The target is an acyl carrier protein from Burkholderia: MSAHCARPPERTTPRTPEQHVKNDIRTILKHVAHLEAAIDSIGDGDDLYEAGLSSLDTIQLMLAIEKQFNIEIPDEMLNRNLFRSIDALADTIATLQRSEHSA

The starting binder is a nanobody (VHH): QVQLQESGGGLVQPGSSLRLSCAASGFTFSSSIMAWVRQAPGKGPEWVSSILGDGSRIWYATSVKGRFSISRDNPSKTLYLQMNSLRPEDSAVYYCARFDVGNHGEVDLYRGQGTQVTVSS

Structure prediction before any mutation:
Amino acid sequence: MSAHCARPPERTTPRTPEQHVKNDIRTILKHVAHLEAAIDSIGDGDDLYEAGLSSLDTIQLMLAIEKQFNIEIPDEMLNRNLFRSIDALADTIATLQRSEHSA
Amino acid sequence: QVQLQESGGGLVQPGSSLRLSCAASGFTFSSSIMAWVRQAPGKGPEWVSSILGDGSRIWYATSVKGRFSISRDNPSKTLYLQMNSLRPEDSAVYYCARFDVGNHGEVDLYRGQGTQVTVSS
């Protein structure tokens, strides 16, 4: 079974990084998860597990997110709530990107 | 061409330990993210544990954390799962799996034929 799957932020004047991150997350979901509903019909706050996200999908999604956003998700953040929605994923990514600081 | 062969399963009593092994060939083992995935009858596959190619990061499912230990020996191309304090709900076919993460976030999964673990009194 194959699953297929986004950048750094601008360094000077960020504008709407949350929407850019969410668009990247949606692209990743299209490639790695086998959801029952089309990803375009899933709202940012909708429960991904209810949409069909499996435990195997969550590890594949985590790996893809770490690669795309060049982050490491700490073990203490790896819980069921992290993968519950696009909003939850985006919040975690934003938090980790602020902690890394632009070089 | 990827080959993964699991071994070490069996029928054991609750509270027992087992050590699973996976012999790998047909790919660069030392740079591959490896995992254990299990599947009980009538259920979907459940991720158990993963380990980076150099062993520097390890992940466990909440249901096995503290009881199971994943490890790898890159020279012998072998992946291990030490399972302690086994419970009836750990009964499943255990698969060795390789994740192949592409440059654009692709994640491909390859797995072996599995080894049966049955925990029963």

Residues are numbered sequentially along each chain, not by an antibody scheme. The site is largely helical, with a hydrophobic patch formed by target L56, I59, M62 and L63 beside the polar Q60, E66 and K67. The nanobody covers it with I33 from CDR1, framework W47, R57 and W59 from CDR2, and F99, V101 and V107 from CDR3. Each variant is compared with the parent, the best design at that point. The structures and binding effects are a prediction model's presumably sensible estimates, and none has been measured.

## Variant 1: G105L/D108N

In CDR3, G105 grazes target V32 and A64, while D108 has no stable contact. Predicted affinity is essentially unchanged, and the parent stays. L105 lies against target D24, T27, I28 and Q68, and the loop backbone gains hydrogen bonds to target K67, yet the added contacts bring no net benefit.

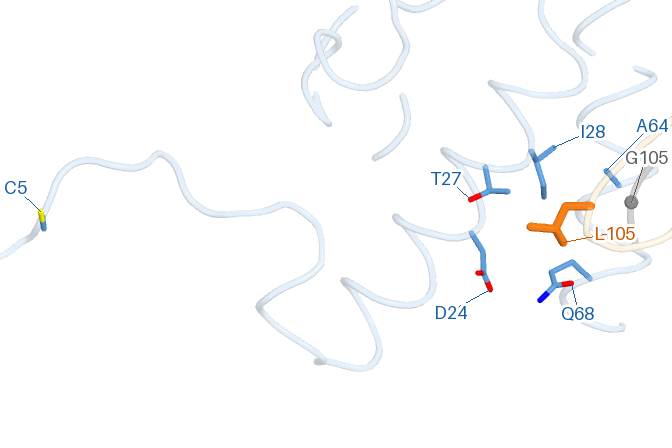
G105L is shown with the old residue in gray, the new in orange, and target residues including D24, T27, I28 and Q68 in blue. Each close-up shows one of several predicted models, with close polar atoms joined by dashes; some don't hold up in repeat predictions, and the text doesn't count them.

## Variant 2: R57H/W59F

In CDR2, R57 forms a salt bridge with target E66, rests on E72 and hydrogen-bonds to the I73 backbone, while W59 covers target M62 and L78. The pair is predicted to weaken binding greatly and is discarded. No reliable pose emerges. Histidine probably lacks the necessary reach and charge, and phenylalanine covers less surface, but their effects cannot be separated.

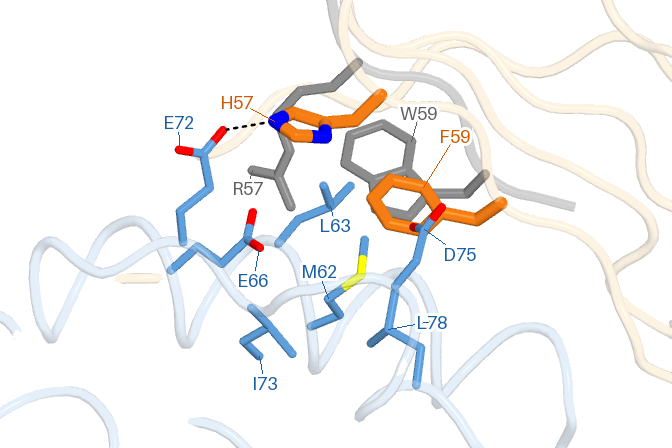
R57H/W59F is shown with target M62, E66, E72, I73 and L78.

## Variant 3: D108G

Glycine replaces the CDR3 aspartate, which has no lasting partner on the target. Affinity is expected to stay about the same, so the parent is retained. G108 also makes no steady contact, although nanobody N103 and the V101 backbone gain hydrogen bonds to target K67.

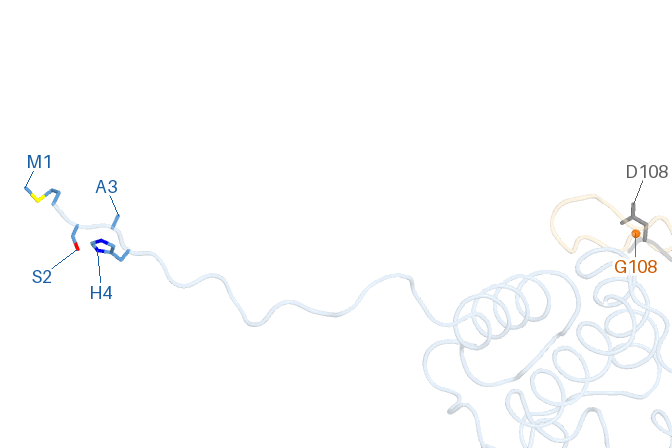
D108G is drawn with target M1, S2, A3 and H4.

## Variant 4: D108T

The same noncontacting aspartate becomes threonine. This variant is predicted to bind more tightly and becomes the parent. T108 has no stable contact either, so the interface does not explain the gain. Since glycine also removes the charge, threonine may help by shaping the loop with its branched side chain.

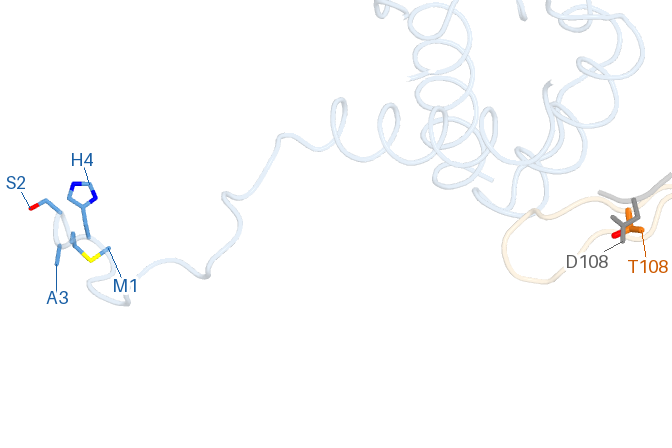
D108T appears with target M1, S2, A3 and H4.

## Variant 5: F99Y

A hydroxyl is added to F99, the CDR3 ring that sits on target L56, I59, Q60 and L63. Predicted affinity falls sharply, and phenylalanine stays. Y99 loses target L56 but keeps the other contacts. The longer, polar-tipped side chain may be hard to accommodate on this mostly hydrophobic surface.

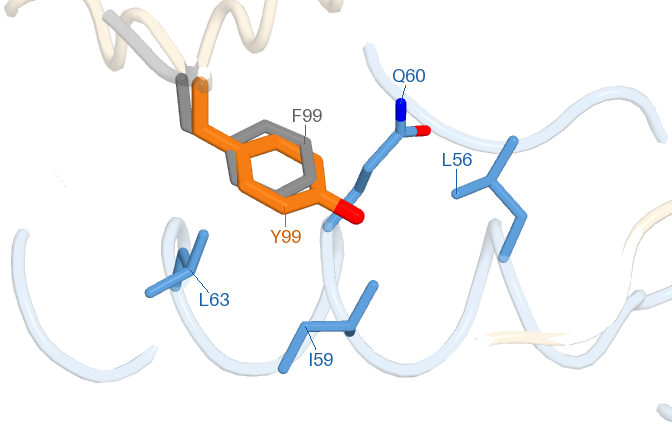
F99Y is shown with target L56, I59, Q60 and L63.

## Variant 6: S50R

Arginine replaces S50, a small CDR2 residue that just brushes target I59. The substitution is expected to reduce affinity severely and is dropped. The complex is no longer modelled with confidence, plausibly because a long, charged side chain has little room beside the hydrophobic patch.

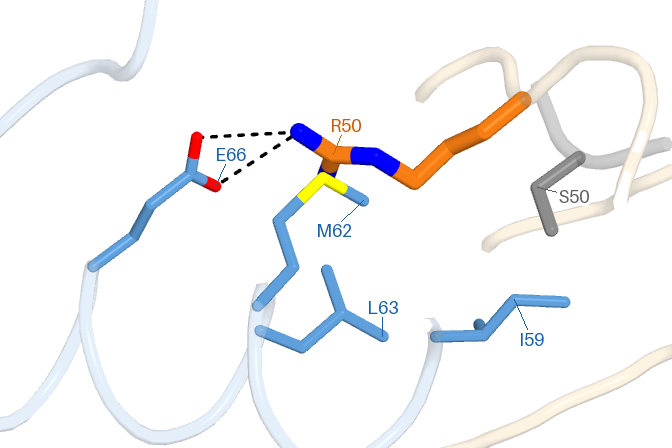
S50R is drawn with target I59, M62, L63 and E66.

## Variant 7: G105L

Leucine alone now replaces G105, which lightly contacts target V32, A64 and K67. The variant is predicted to bind more weakly and is set aside. L105 reaches target T27, I28 and Q68, but this packing may not repay the loss of glycine's backbone freedom.

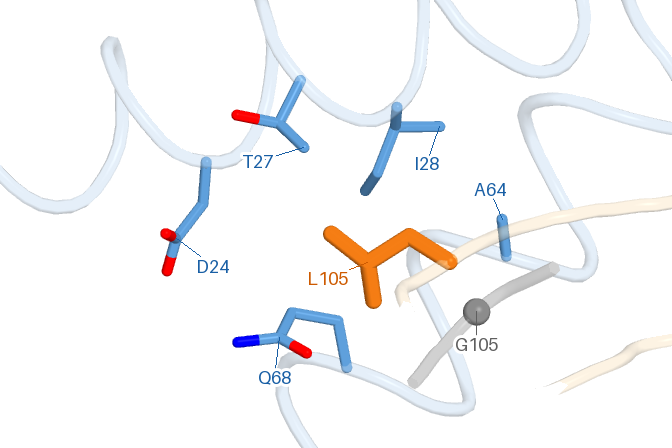
G105L appears with target D24, T27, I28, A64 and Q68.

## Variant 8: V101A

V101 in CDR3, which rests against target L63 and K67, is trimmed to alanine. This is predicted to diminish binding greatly, so valine remains. No dependable pose is found. Valine's methyl groups probably supply needed packing against the target leucine and the aliphatic stem of the lysine.

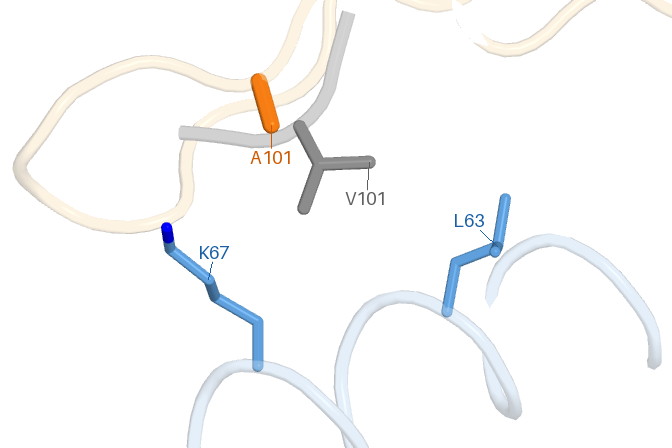
V101A is laid onto the parent's pose, with target L63 and K67.

## Variant 9: V107T

Threonine replaces V107, a CDR3 residue nestled against target V32, Q60 and A64. Predicted affinity falls, and the parent is kept. T107 touches and hydrogen-bonds to target Q60 but loses V32 and A64. Elsewhere, the nanobody's V101 backbone bonds to target K67, and its P45 leaves target L56. As the two side chains are similar in shape, the position appears to need hydrophobicity more than a hydrogen bond.

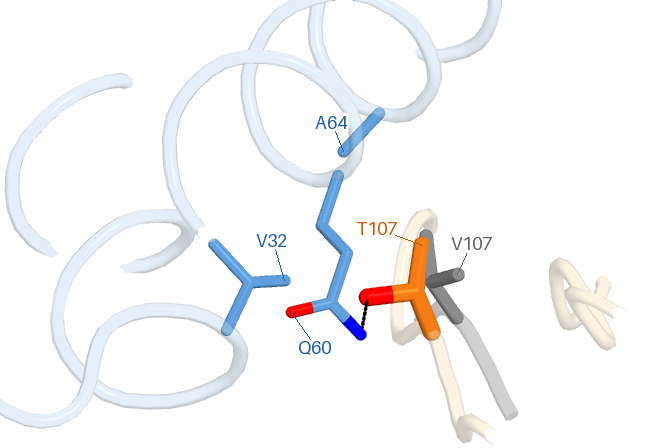
V107T is shown with target V32, Q60 and A64.

## Variant 10: E106I

E106 in CDR3, which has no persistent target contact, becomes isoleucine. The substitution is predicted to strengthen binding and joins D108T in the parent. I106 only grazes target H31, while the nanobody's V101 backbone gains a hydrogen bond to target K67. That bond also appears in variants that bring no gain, so the benefit may instead come from exchanging a charge for a nonpolar group at the rim.

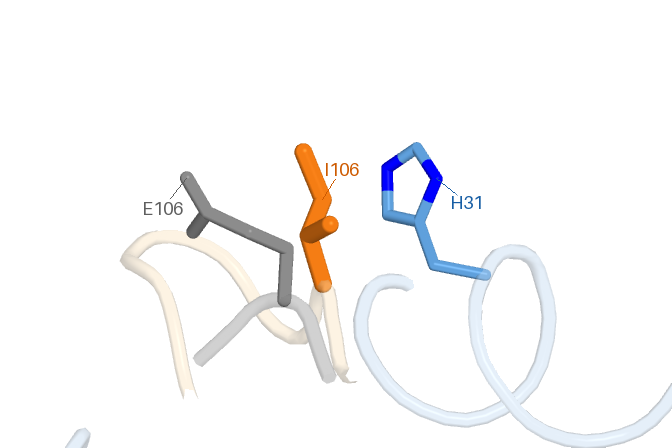
E106I is drawn with target H31.

## Variant 11: N103G

This substitution removes the side chain of N103, a CDR3 residue in glancing contact with target K67. Predicted binding holds roughly level, and the parent stands. G103 brushes the same lysine, suggesting that the amide contributes little.

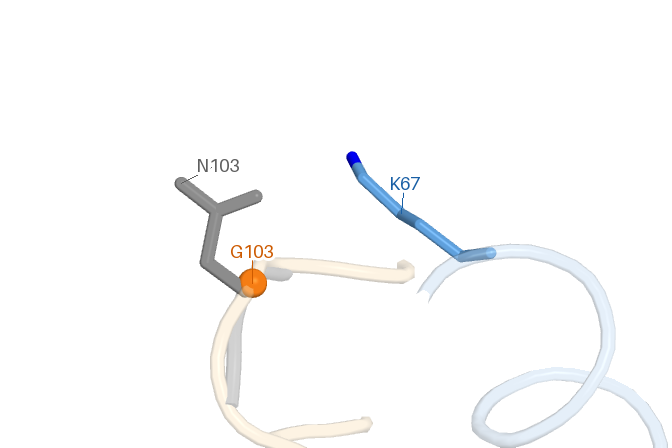
N103G appears with target K67.

## Variant 12: G105T

Threonine replaces G105, which now skims target I28, H31, V32 and A64. The variant is predicted to bind much more weakly and is rejected. T105 makes only faint contact with target I28 and H31. Nanobody V101 loses both its packing on target L63 and its bond to K67, and nanobody P45 loses target L56. A branched residue here probably distorts the loop.

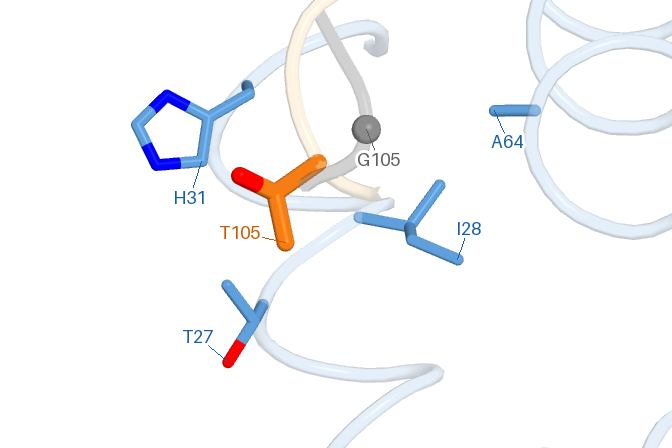
G105T is shown with target T27, I28, H31 and A64.

## Variant 13: G105L

Leucine again replaces the lightly contacting G105, this time beside nanobody I106. Predicted affinity falls steeply, so glycine stays. L105 lies on target T27, I28 and H31, and the nanobody's V107 backbone bonds to target Q60. The penalty is larger than in variant 7, which suggests that the cost of losing glycine depends on the surrounding loop.

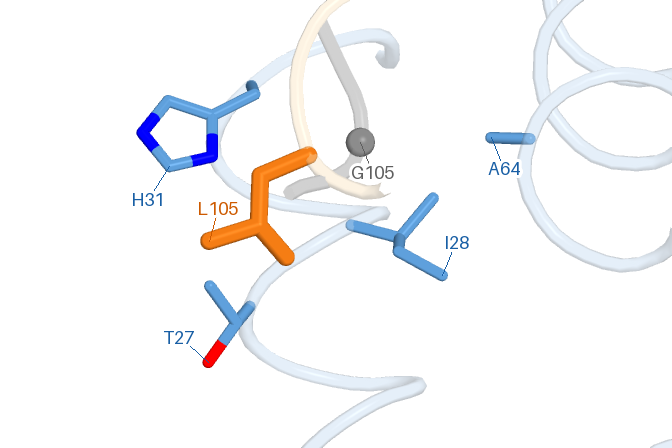
G105L is drawn with target T27, I28, H31 and A64.

## Variant 14: F99L/G105L

Leucines replace both G105, at the rim, and F99, which spans target L56, I59, Q60 and L63. Together they are expected to reduce affinity greatly, and neither is kept. L99 retains only target L63, while L105 meets target T27, I28 and Q68. Nanobody W47 loses target L56, although W59 and V107 gain contacts with target L78 and Q60, respectively. Losing the ring may hurt, but G105L alone already carries a large predicted penalty.

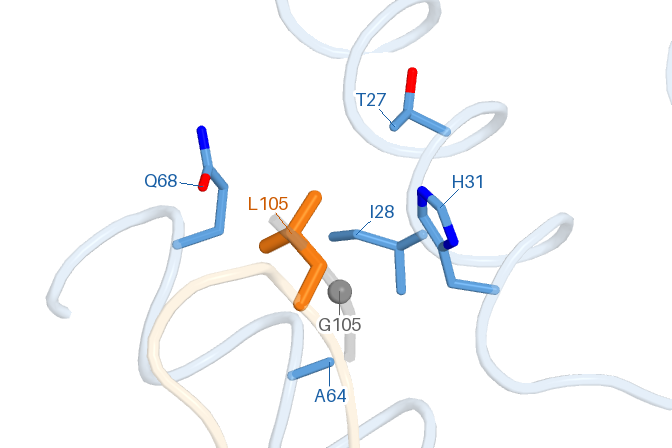
G105L, from the double substitution, appears with target T27, I28, H31, A64 and Q68.

## Variant 15: V107L

V107, seated against target V32, Q60 and A64, is enlarged to leucine. This is predicted to weaken binding drastically, and valine is retained. The variant cannot be placed reliably on the target. Taken with V107T, this suggests a snug site that selects for shape as well as hydrophobicity.

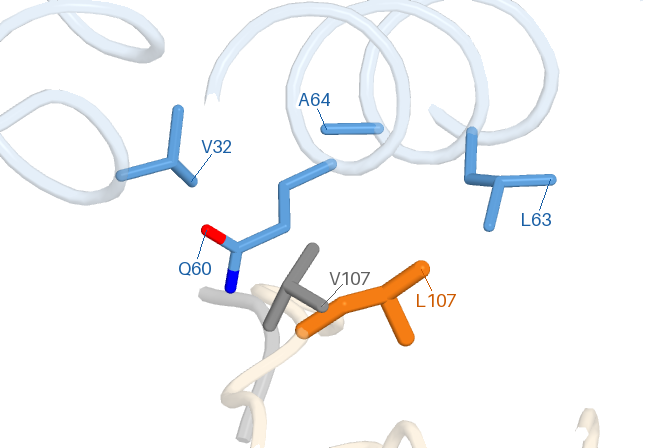
V107L is shown with target V32, Q60, L63 and A64.

## Variant 16: N103S

Serine replaces N103, whose contact with target K67 is marginal. Little change in affinity is expected, and the parent stays. S103 has no steady target partner, again implying that this side chain matters little.

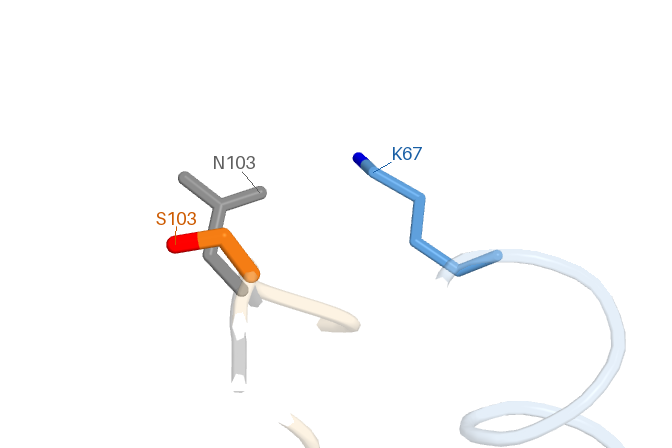
N103S is drawn with target K67.

## Variant 17: G105Y

Tyrosine is placed where G105 brushes target I28, H31, V32 and A64. It is predicted to diminish binding and is not carried forward. Y105 packs against target T27, I28, H31 and Q68 and hydrogen-bonds to Q68, while the nanobody's G102 backbone bonds to target K67. Tyrosine costs less than the smaller threonine, so backbone conformation seems a likelier explanation than bulk alone.

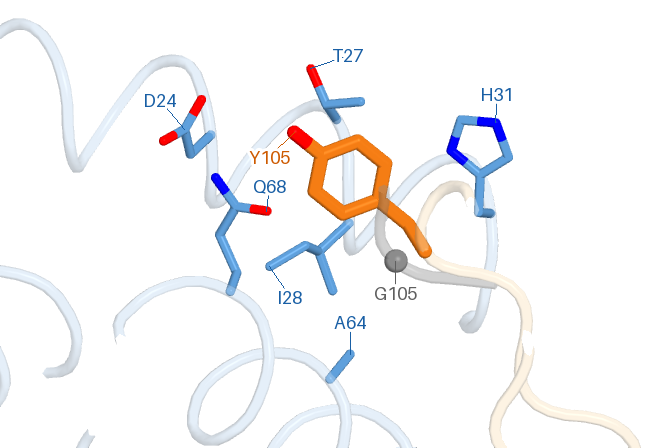
G105Y appears with target T27, I28, H31 and Q68.

## Variant 18: I33W/V101T

I33 in CDR1 now only grazes target L63, whereas V101 lies on target L63 and K67 and bonds to the lysine through its backbone. With both replaced, predicted affinity falls sharply, and the parent is kept. No trustworthy pose remains. Tryptophan may crowd the interface, or threonine may bury a hydroxyl against nonpolar atoms, but neither effect is isolated.

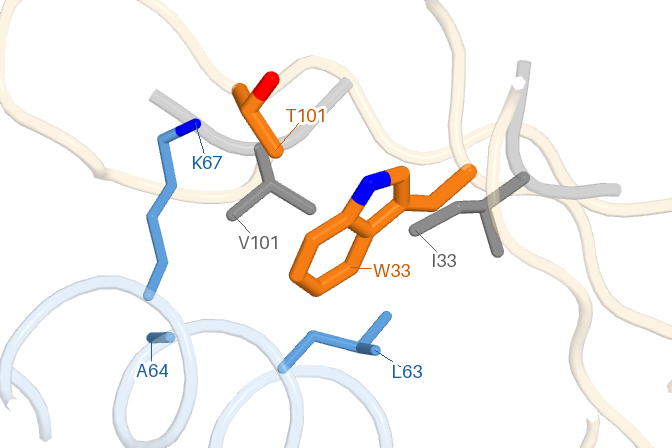
I33W/V101T is shown with target L63, A64 and K67.

## Variant 19: F99H/G102Y

Histidine replaces F99 over target L56, I59, Q60 and L63, and tyrosine replaces G102, a CDR3 residue that skims target K67. The pair is predicted to boost binding and is carried forward. H99 gives up target L56, keeps the other contacts and adds a hydrogen bond to Q60, while Y102 only brushes target K67. Nanobody W47, W59 and I106 gain packing on target S55, I59 and H31, respectively, although P45 loses target L56 and V101 loses its bond to target K67. Histidine may suit the site by offering a polar partner within a compact ring, but neither substitution can be credited alone.

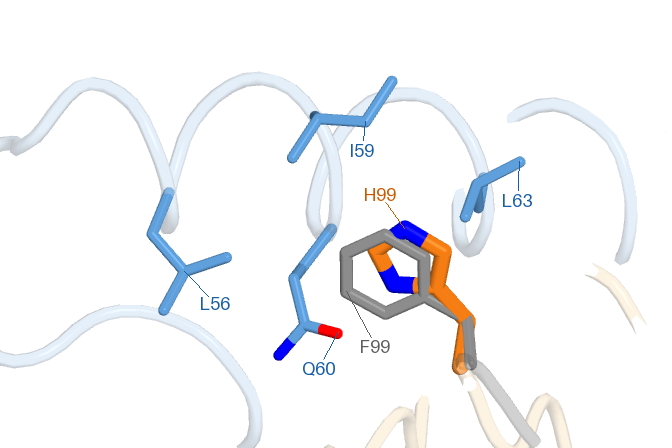
F99H is drawn with target L56, I59, Q60 and L63.

The best design overall, D108T/E106I/F99H/G102Y, has a confidently modelled interface and is predicted to bind far more tightly than the starting nanobody.

Its sequence is: QVQLQESGGGLVQPGSSLRLSCAASGFTFSSSIMAWVRQAPGKGPEWVSSILGDGSRIWYATSVKGRFSISRDNPSKTLYLQMNSLRPEDSAVYYCARHDVYNHGIVTLYRGQGTQVTVSS

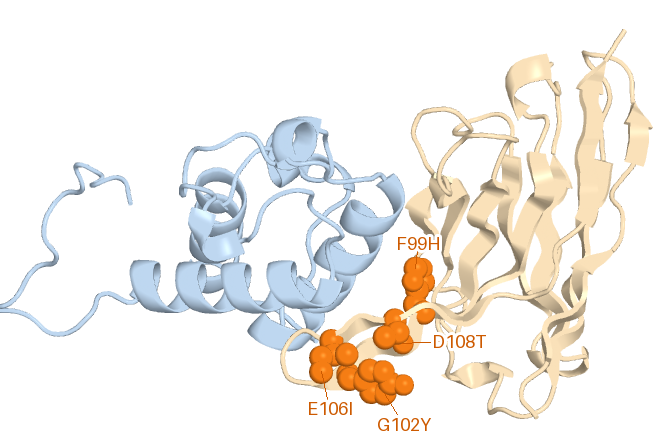
The final complex shows the target in pale blue and the nanobody in pale orange, with substituted side chains as orange spheres.

The predictions favor a binder that covers the target's hydrophobic patch closely and meets the polar residues around it. Large aromatic side chains supply much of the cover, with nanobody W47 on target S55, L56 and I59, and nanobody W59 on target I59 and M62. The aliphatic I33 and L109 add packing on target L63 and L56, respectively, and a long, positive side chain at binder position 57 pairs with target E66. In CDR3, the favored pattern is a compact ring at 99 (phenylalanine, or histidine together with Y102), valines at 101 and 107, glycine at 105, isoleucine at 106 and threonine at 108. Position 103 tolerates smaller residues.

The predictions disfavor arginine at binder position 50, tyrosine at 99, shrinking V101, making V107 larger or polar, and the pairs R57H/W59F and I33W/V101T. They also argue against replacing G105 to reach target T27 and I28, since extra contacts there bring no gain in predicted affinity.